Mutating a minibinder against TonB

The target was the energy transducer TonB from an unclassified Asticcacaulis.

Target sequence: MKTCLSIATVMIMVTTVASAQDVKSEPRFKAPEPAQMLRLYPKEARKAGLGADVIIGCAWSEKGRLTCRVLRETPEGQGFGEATVKGFEAHGRALDVNTASAPDQEKKFRYRWTTK

Starting binder sequence: QEVDMSDEEEDAFLEFIDEVLEEDFERVYDELVAENPELRDDYKLLFERTRAYLYRNYREEFEAWLRRRA

Folding the sequences together gives this model.
């Protein structure tokens, strides 16, 4: 309800400045495209028809570059975690990064590998 | 299936895609999905068809690339 415009908006009127006053510390994200990820499918798993579920956590830089780590991969030992991190670091991006964001923020992504 | 590569040739061709045809792979994949939207979740078939298209259309380049690495 608050008019974030705020306290002072009214100071004004600025107009519209309101959107600038919303506290959203998380930027928008661009995920890798399906073709970009598919090229990274672990070879032996792809040939065997094996899929996986992976959860990664990604921090972002002021320029939007992602740095990611594997939080969970099922199954383990088939290379899916590494493939997911590689794809998101190479092709994912944080957009419109707010430099006021806390440096310890991390976005979780769930990625499903499937041949079907 | 007209493309029947040995495992060794397939591995080399996938390396060639990664070094030389990355954007072409993505473009051809996207074109296949656009032309066949019902296949968009059949990743194995899409991968195989994209690879087969690239092999047919870039065979000379692939063979030249192989000669350079030998």
């Amino acid at each position: 309800m608050k008019t974030c415009l705020s306290i002072a908006t009214v100071m004004i009127m600025v107009t519209t400045v309101a959107s600038a006053q919303d506290v959203k510390s998380e930027p928008r994200f661009k995920a890798p495209e399906p073709a970009q990820m598919l090229r990274l499918y672990p070879k032996e798993a792809r040939k065997a028809g094996l899929g996986a579920d992976v959860i990664i956590g990604c921090a972002w830089s002021e320029k939007g570059r992602l740095t990611c780590r594997v939080l969970r991969e099922t199954p383990e030992g088939q290379g899916f975690g590494e493939a997911t991190v590689k794809g998101f670091e190479a092709h994912g991006r944080a957009l419109d990064v707010n430099t006021a964001s806390a440096p310890d923020q991390e976005k979780k992504f769930r990625y499903r590998w499937t041949t079907k | 299936q007209e493309v029947d590569m040995s495992d060794e040739e397939e591995d080399a061709f996938l390396e060639f895609i990664d070094e030389v045809l990355e954007e072409d792979f993505e473009r051809v994949y996207d074109e296949l999905v656009a032309e066949n939207p019902e296949l968009r979740d059949d990743y194995k078939l899409l991968f195989e068809r994209t690879r087969a298209y690239l092999y047919r259309n870039y065979r000379e380049e692939f063979e030249a690339w192989l000669r350079r690495r030998a």

Every structure and binding outcome here was predicted by modelling, and none was measured.

Mutant 1. The mutation was E to P at position 26, in the binder's first helix. The parent, here the starting design, had no reliable placement on the target, so E26 had no assignable contacts. The prediction flagged the mutant as probably looser than the parent, and it was dropped. It could not be placed reliably either. Proline lacks a backbone amide hydrogen and may have disturbed the helix.

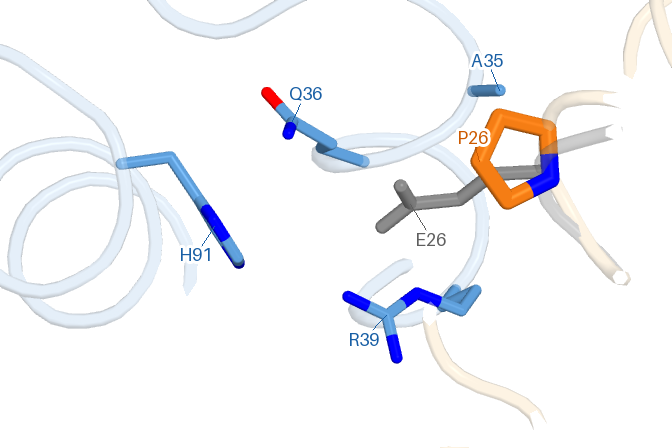
E to P at position 26 with target A35, Q36, R39 and H91, showing the old side chain in gray, the new one in orange and target residues in blue. Throughout, dashed lines are the polar contacts of just the one model drawn; the description keeps to bonds found in a majority of the models.

Mutant 2. F to L at position 16 was paired with E to A at position 22, both in the first helix and neither with known contacts. Predicted binding after these mutations remained comparable, and the parent stayed. Binder L16 found no lasting partner and A22 only grazed target R39, so the smaller side chains seemingly offered little grip.

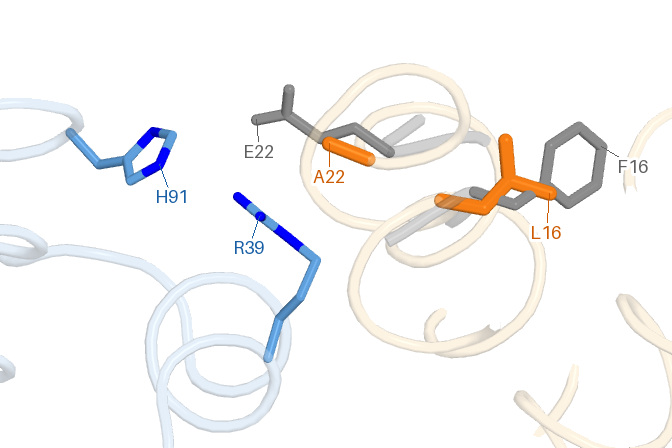
E to A at position 22 and F to L at position 16, with target R39 and H91.

Mutant 3. Y to G at position 43 removed a ring from the third helix, where the old contacts were likewise undefined. The computed verdict was strongly beneficial, and this mutant became the parent. The binder now had a defined placement, with a backbone-to-backbone hydrogen bond from G43 to T115 in a target loop. Shedding the bulky side chain probably let the two main chains approach.

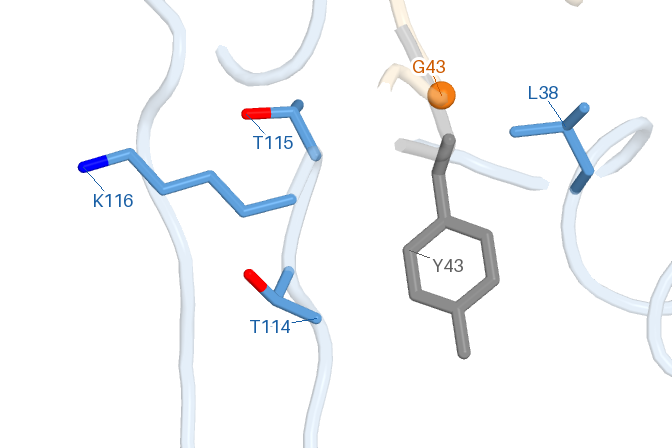
Y to G at position 43, with target L38, T114, T115 and K116.

Mutant 4. E to D at position 26 shortened a side chain that lay against target A35 and Q36 and hydrogen-bonded to the latter. All told, the mutant was predicted to bind far more weakly and was discarded. Binder D26 kept target A35 and traded target Q36 for a salt bridge to target R39. Elsewhere, the binder's bond to target H91 and the packing of its F47 on target R39 vanished, its F25 met target L38, and its backbone bonding moved from target T115 to T114 and K116. This wider rearrangement may have mattered more than the local exchange.

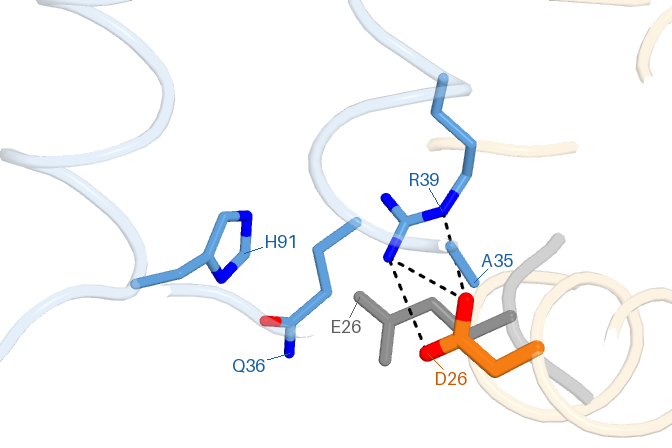
E to D at position 26, with target A35, Q36, R39 and H91.

Mutant 5. E to A at position 22 came with R to E at position 51, in the third helix. Binder E22 had packed and formed a salt bridge with target R39 and hydrogen-bonded to target H91, while binder R51 sat near the similarly charged target R46. Introduced together, the mutations improved predicted binding, and both were carried forward. Binder A22 still touched target R39, E51 had no steady partner, and D7 gained a backbone hydrogen bond with target K43. Relief of charge repulsion was a plausible cause, although neither mutation was tested alone.

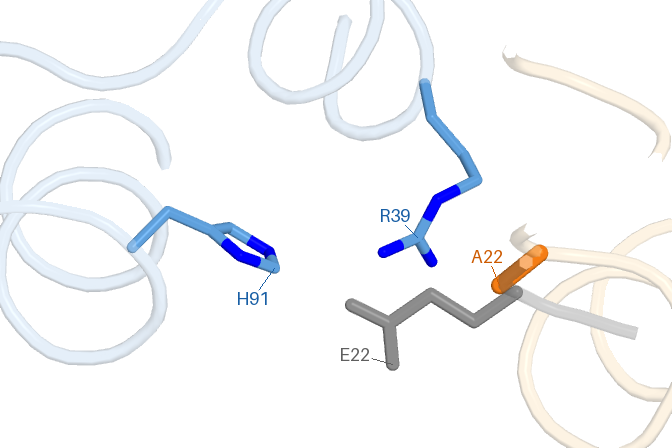
E to A at position 22, with target R39 and H91.

Mutant 6. A to P at position 22 was combined with F to E at position 47. Binder A22 had rested on target R39, and F47, in the third helix, on target L38, R39 and R46. The pair was flagged as probably much looser than the parent and was rejected. The model no longer settled on a bound arrangement. Proline could have bent the first helix, or glutamate could have spoiled the ring's nonpolar packing, and the two effects could not be separated.

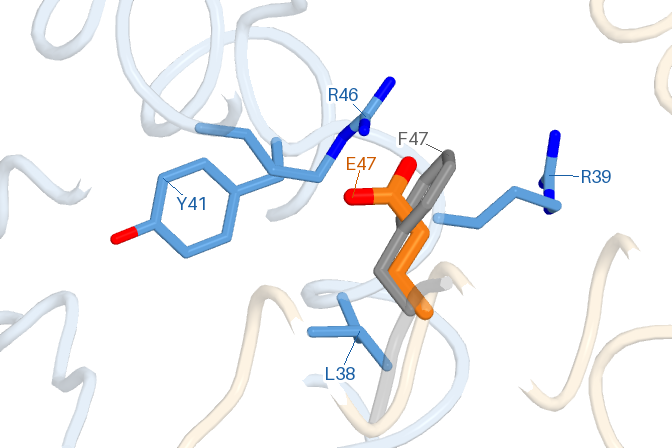
F to E at position 47, laid onto the parent's pose, with target L38, R39, Y41 and R46.

Mutant 7. F to L at position 25 replaced a first-helix ring that lay against target L38 and R39. Modelled binding deteriorated sharply, so the parent stayed. Leucine touched target A35 and R39 but missed target L38, and binder L14 and I17 lost their packing on target K43 and R39, respectively. New contacts elsewhere, including a hydrogen bond to target Q36, did not compensate. The larger ring probably helped seat the whole helix.

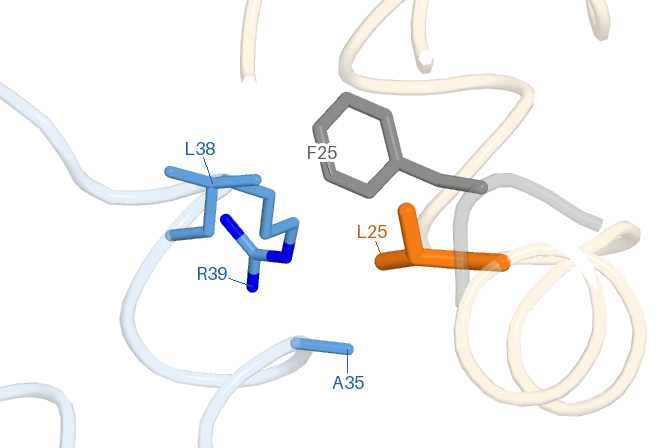
F to L at position 25, with target A35, L38 and R39.

Mutant 8. D to W at position 11, in the first helix, removed an acid that formed a salt bridge with target K43. The change was computed to be inconsequential and was not kept. Tryptophan lay against target K43 and E44, while binder D7 took over the salt bridge. The new packing and the substitute acid may have offset the loss.

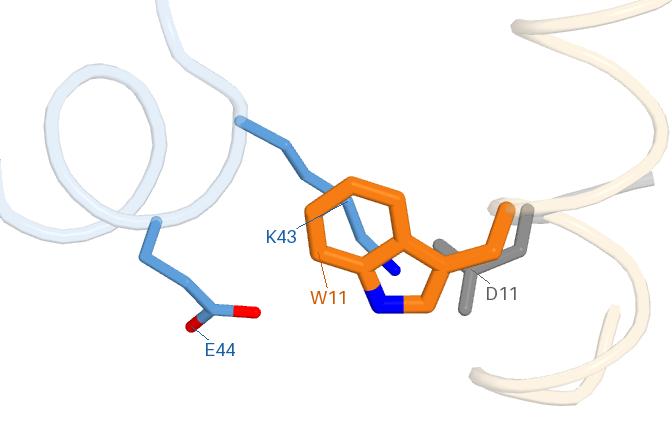
D to W at position 11, with target K43 and E44.

Mutant 9. E to D at position 26 was tried on the newer parent, whose E26 touched target A35 and Q36 without a hydrogen bond. All told, the mutant was expected to bind about as well as the parent, which was retained. Binder D26 again kept target A35 and paired with target R39, while binder I17 and A22 lost contact with that arginine. Gain and loss may have balanced. Unlike in mutant 4, bonding to the target loop did not shift, a reminder that a mutation's effect can depend on its background.

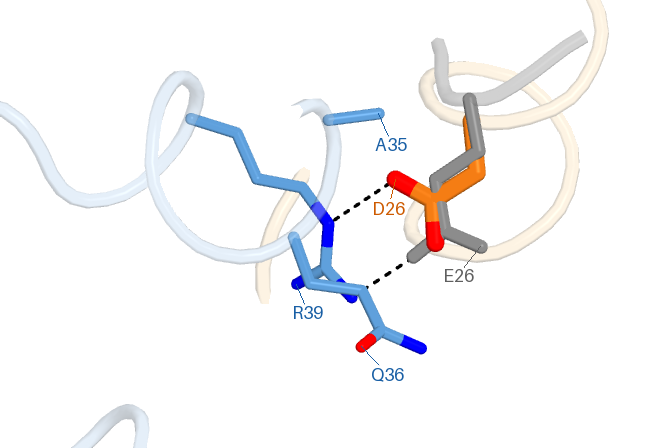
E to D at position 26, with target A35, Q36 and R39.

Mutant 10. D to H at position 41, in the second helix, accompanied L to D at position 46, in the third. Binder D41 had only brushed target T114, T115 and K116, whereas L46 leaned on target L38. When introduced, the mutations severely impaired predicted binding, and they were dropped. No dependable placement remained. Putting a charge against a leucine was the likelier cause, though the histidine could have contributed.

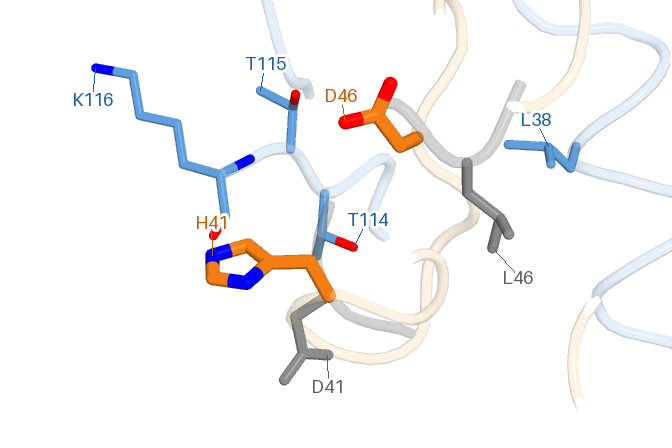
L to D at position 46 and D to H at position 41, laid onto the parent's pose, with target L38, T114, T115 and K116.

Mutant 11. F to M at position 25 exchanged the ring on target L38 and R39 for a flexible chain. The model flagged it as probably far looser than the parent, and it was set aside. Methionine reached only target R39, and binder L14, I17 and A22 all lost their packing, although a backbone hydrogen bond to target T114 appeared. As with leucine, hydrophobic character apparently could not replace the ring's size and shape.

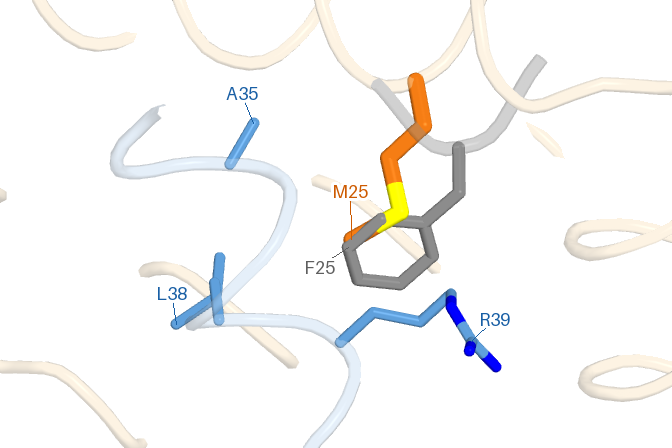
F to M at position 25, with target A35, L38 and R39.

Mutant 12. E to K at position 10 was joined by D to M at position 30, both in the first helix. Binder E10 had touched target K43 and formed salt bridges with target R46 and K47, while D30 had no regular partner. Predicted binding deteriorated greatly, and neither mutation was kept. Neither new residue held on to the target, and binder D7 lost its backbone bond with target K43. Charge reversal beside this basic patch was the probable cause, though it was not isolated.

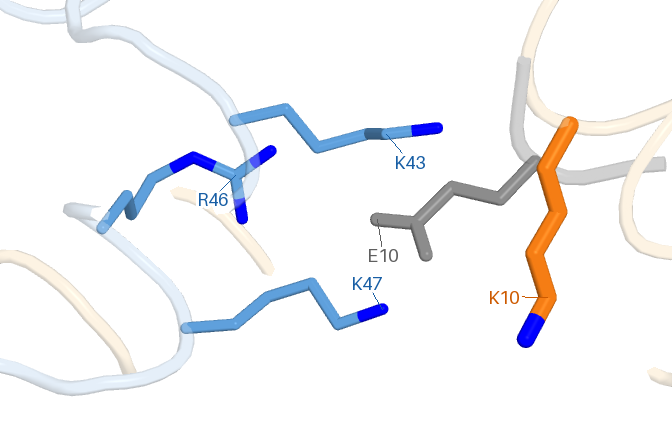
E to K at position 10, with target K43, R46 and K47.

Mutant 13. A to E at position 22 came with K to R at position 44, in the third helix. Binder A22 had touched target R39, while K44 lay on target R46 and hydrogen-bonded to the backbone of target K47. The predicted effect was inconsequential, leaving the parent in place. Binder E22 regained its salt bridge to target R39, and D41 gained a backbone bond to target K116. However, binder R44 kept only the packing, and I17 left target R39, so the changes may have cancelled.

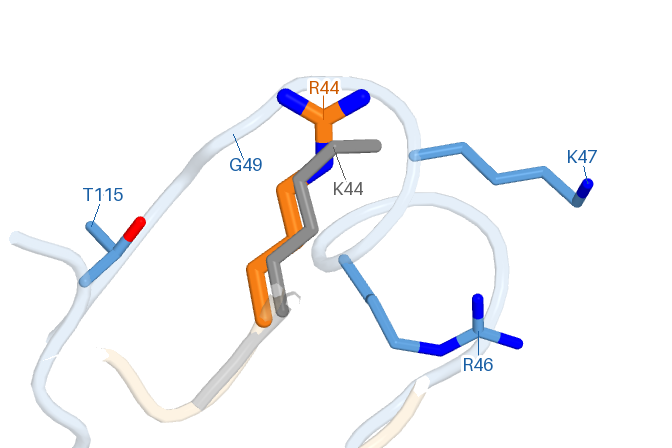
K to R at position 44, with target R46, K47, G49 and T115.

Mutant 14. L to W at position 46 enlarged a side chain that rested on target L38. Overall, the mutant was modelled to bind much more weakly and was rejected. Tryptophan hardly reached that leucine, and binder K44 lost its bond to the backbone of target K47, although binder E26 gained a salt bridge to target R39. The bulky ring probably fitted poorly and displaced the third helix.

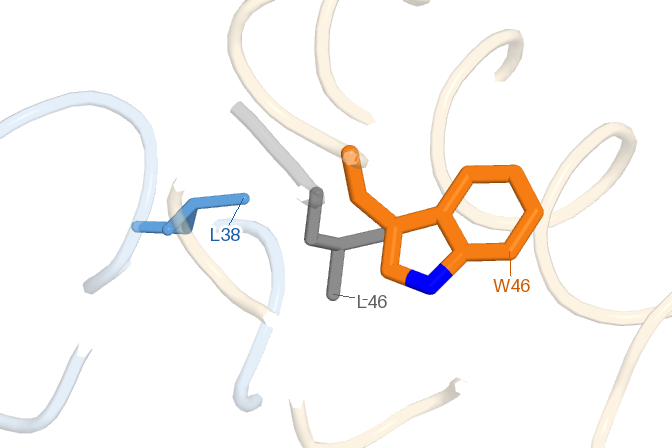
L to W at position 46, with target L38.

Mutant 15. E to A at position 38, in the second helix, was paired with E to P at position 60, in the third. Neither glutamate had made sustained contact with the target. Once introduced, the mutations improved computed binding, and the mutant became the parent. The new residues made no lasting contact either, though binder E26 regained its hydrogen bond to target Q36. The contacts did not readily explain the gain, and neither mutation could be credited alone.

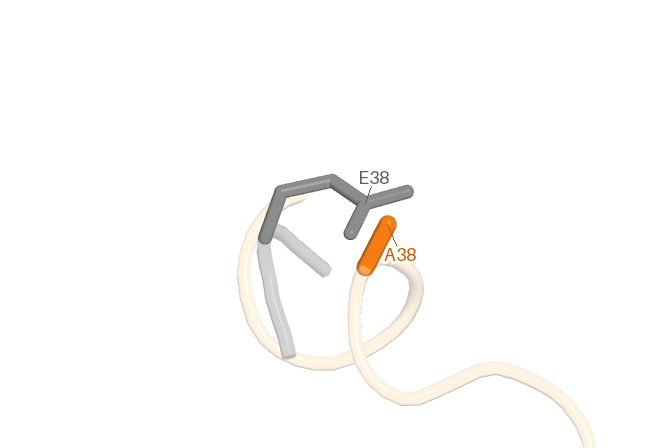
E to A at position 38, with no target residue near enough to draw.

Mutant 16. E to K at position 26 was combined with R to K at position 40, in the second helix. Binder E26 had touched target A35 and Q36, hydrogen-bonding to the latter, while R40 had no stable partner. The mutant was flagged as probably indistinguishable from the parent in predicted binding and was not adopted. Binder K26 kept target A35 and formed a salt bridge with target E33, K40 stayed free, and D7 paired with target K43. The new charge pairs may have made up for the lost hydrogen bond.

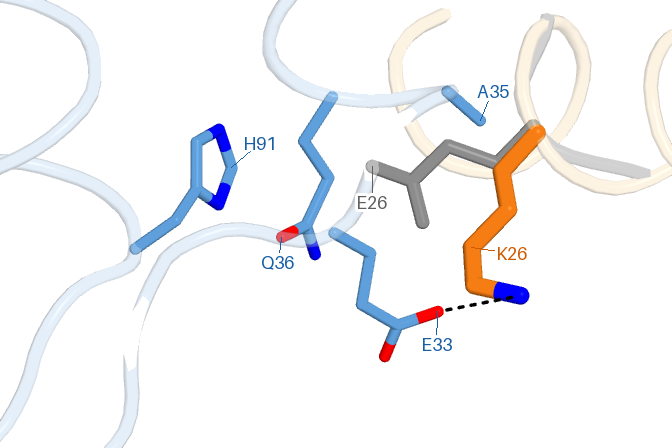
E to K at position 26, with target E33, A35, Q36 and H91.

Mutant 17. E to L at position 26 accompanied F to Q at position 47. Binder E26 had engaged target A35 and Q36, and F47 had covered target L38, R39 and R46. Predicted binding deteriorated steeply, and the parent stood. The mutant had no trustworthy placement. Its resemblance to mutant 6 pointed to loss of the ring, although both carried a second mutation.

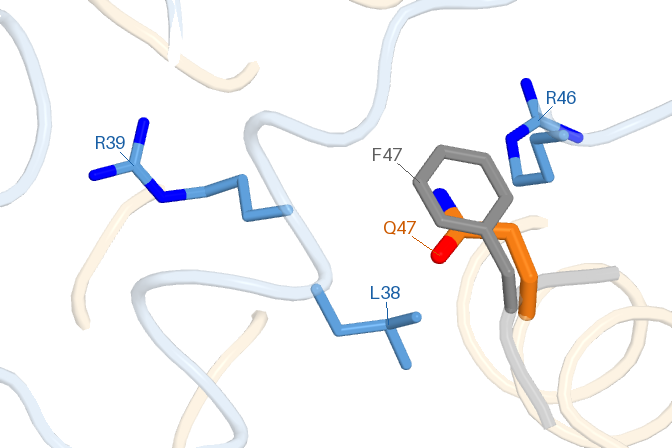
F to Q at position 47, laid onto the parent's pose, with target L38, R39 and R46.

The best design was mutant 15, which had a confidently modelled interface and was predicted to bind far better than the start. It carried E to A at positions 22 and 38, Y to G at position 43, R to E at position 51 and E to P at position 60.

Final binder sequence: QEVDMSDEEEDAFLEFIDEVLAEDFERVYDELVAENPALRDDGKLLFERTEAYLYRNYRPEFEAWLRRRA

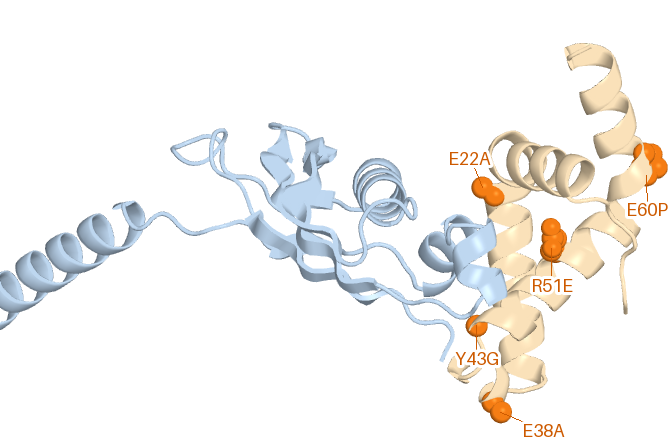
The final complex, with the target in pale blue, the binder in pale orange and side chains that differ from the start as orange spheres.

The predictions favored a binder that brought nonpolar side chains from its first and third helices against target L38 and R39. Binder position 25 did best with phenylalanine, position 46 with leucine, and position 47 probably needed its ring. Binder I17, A22 and Y29 extended this patch, with L14 lying on target K43. Glycine at binder position 43 gave the one large gain, apparently by allowing backbone contact with target T115.

Around that core, the models favored acids facing the target's basic residues: binder D7, E10 and D11 toward target K43, R46 and K47, and binder D18 toward target R39 and K86. Binder positions 11, 22 and 26 tolerated some substitutions, depending on the background. The changes to avoid were leucine or methionine at position 25, tryptophan at 46 and proline at 26. On the less certain evidence of paired mutations, the predictions also disfavored polar or charged residues at 46 and 47, and positive charge at 10 or 51, near target R46.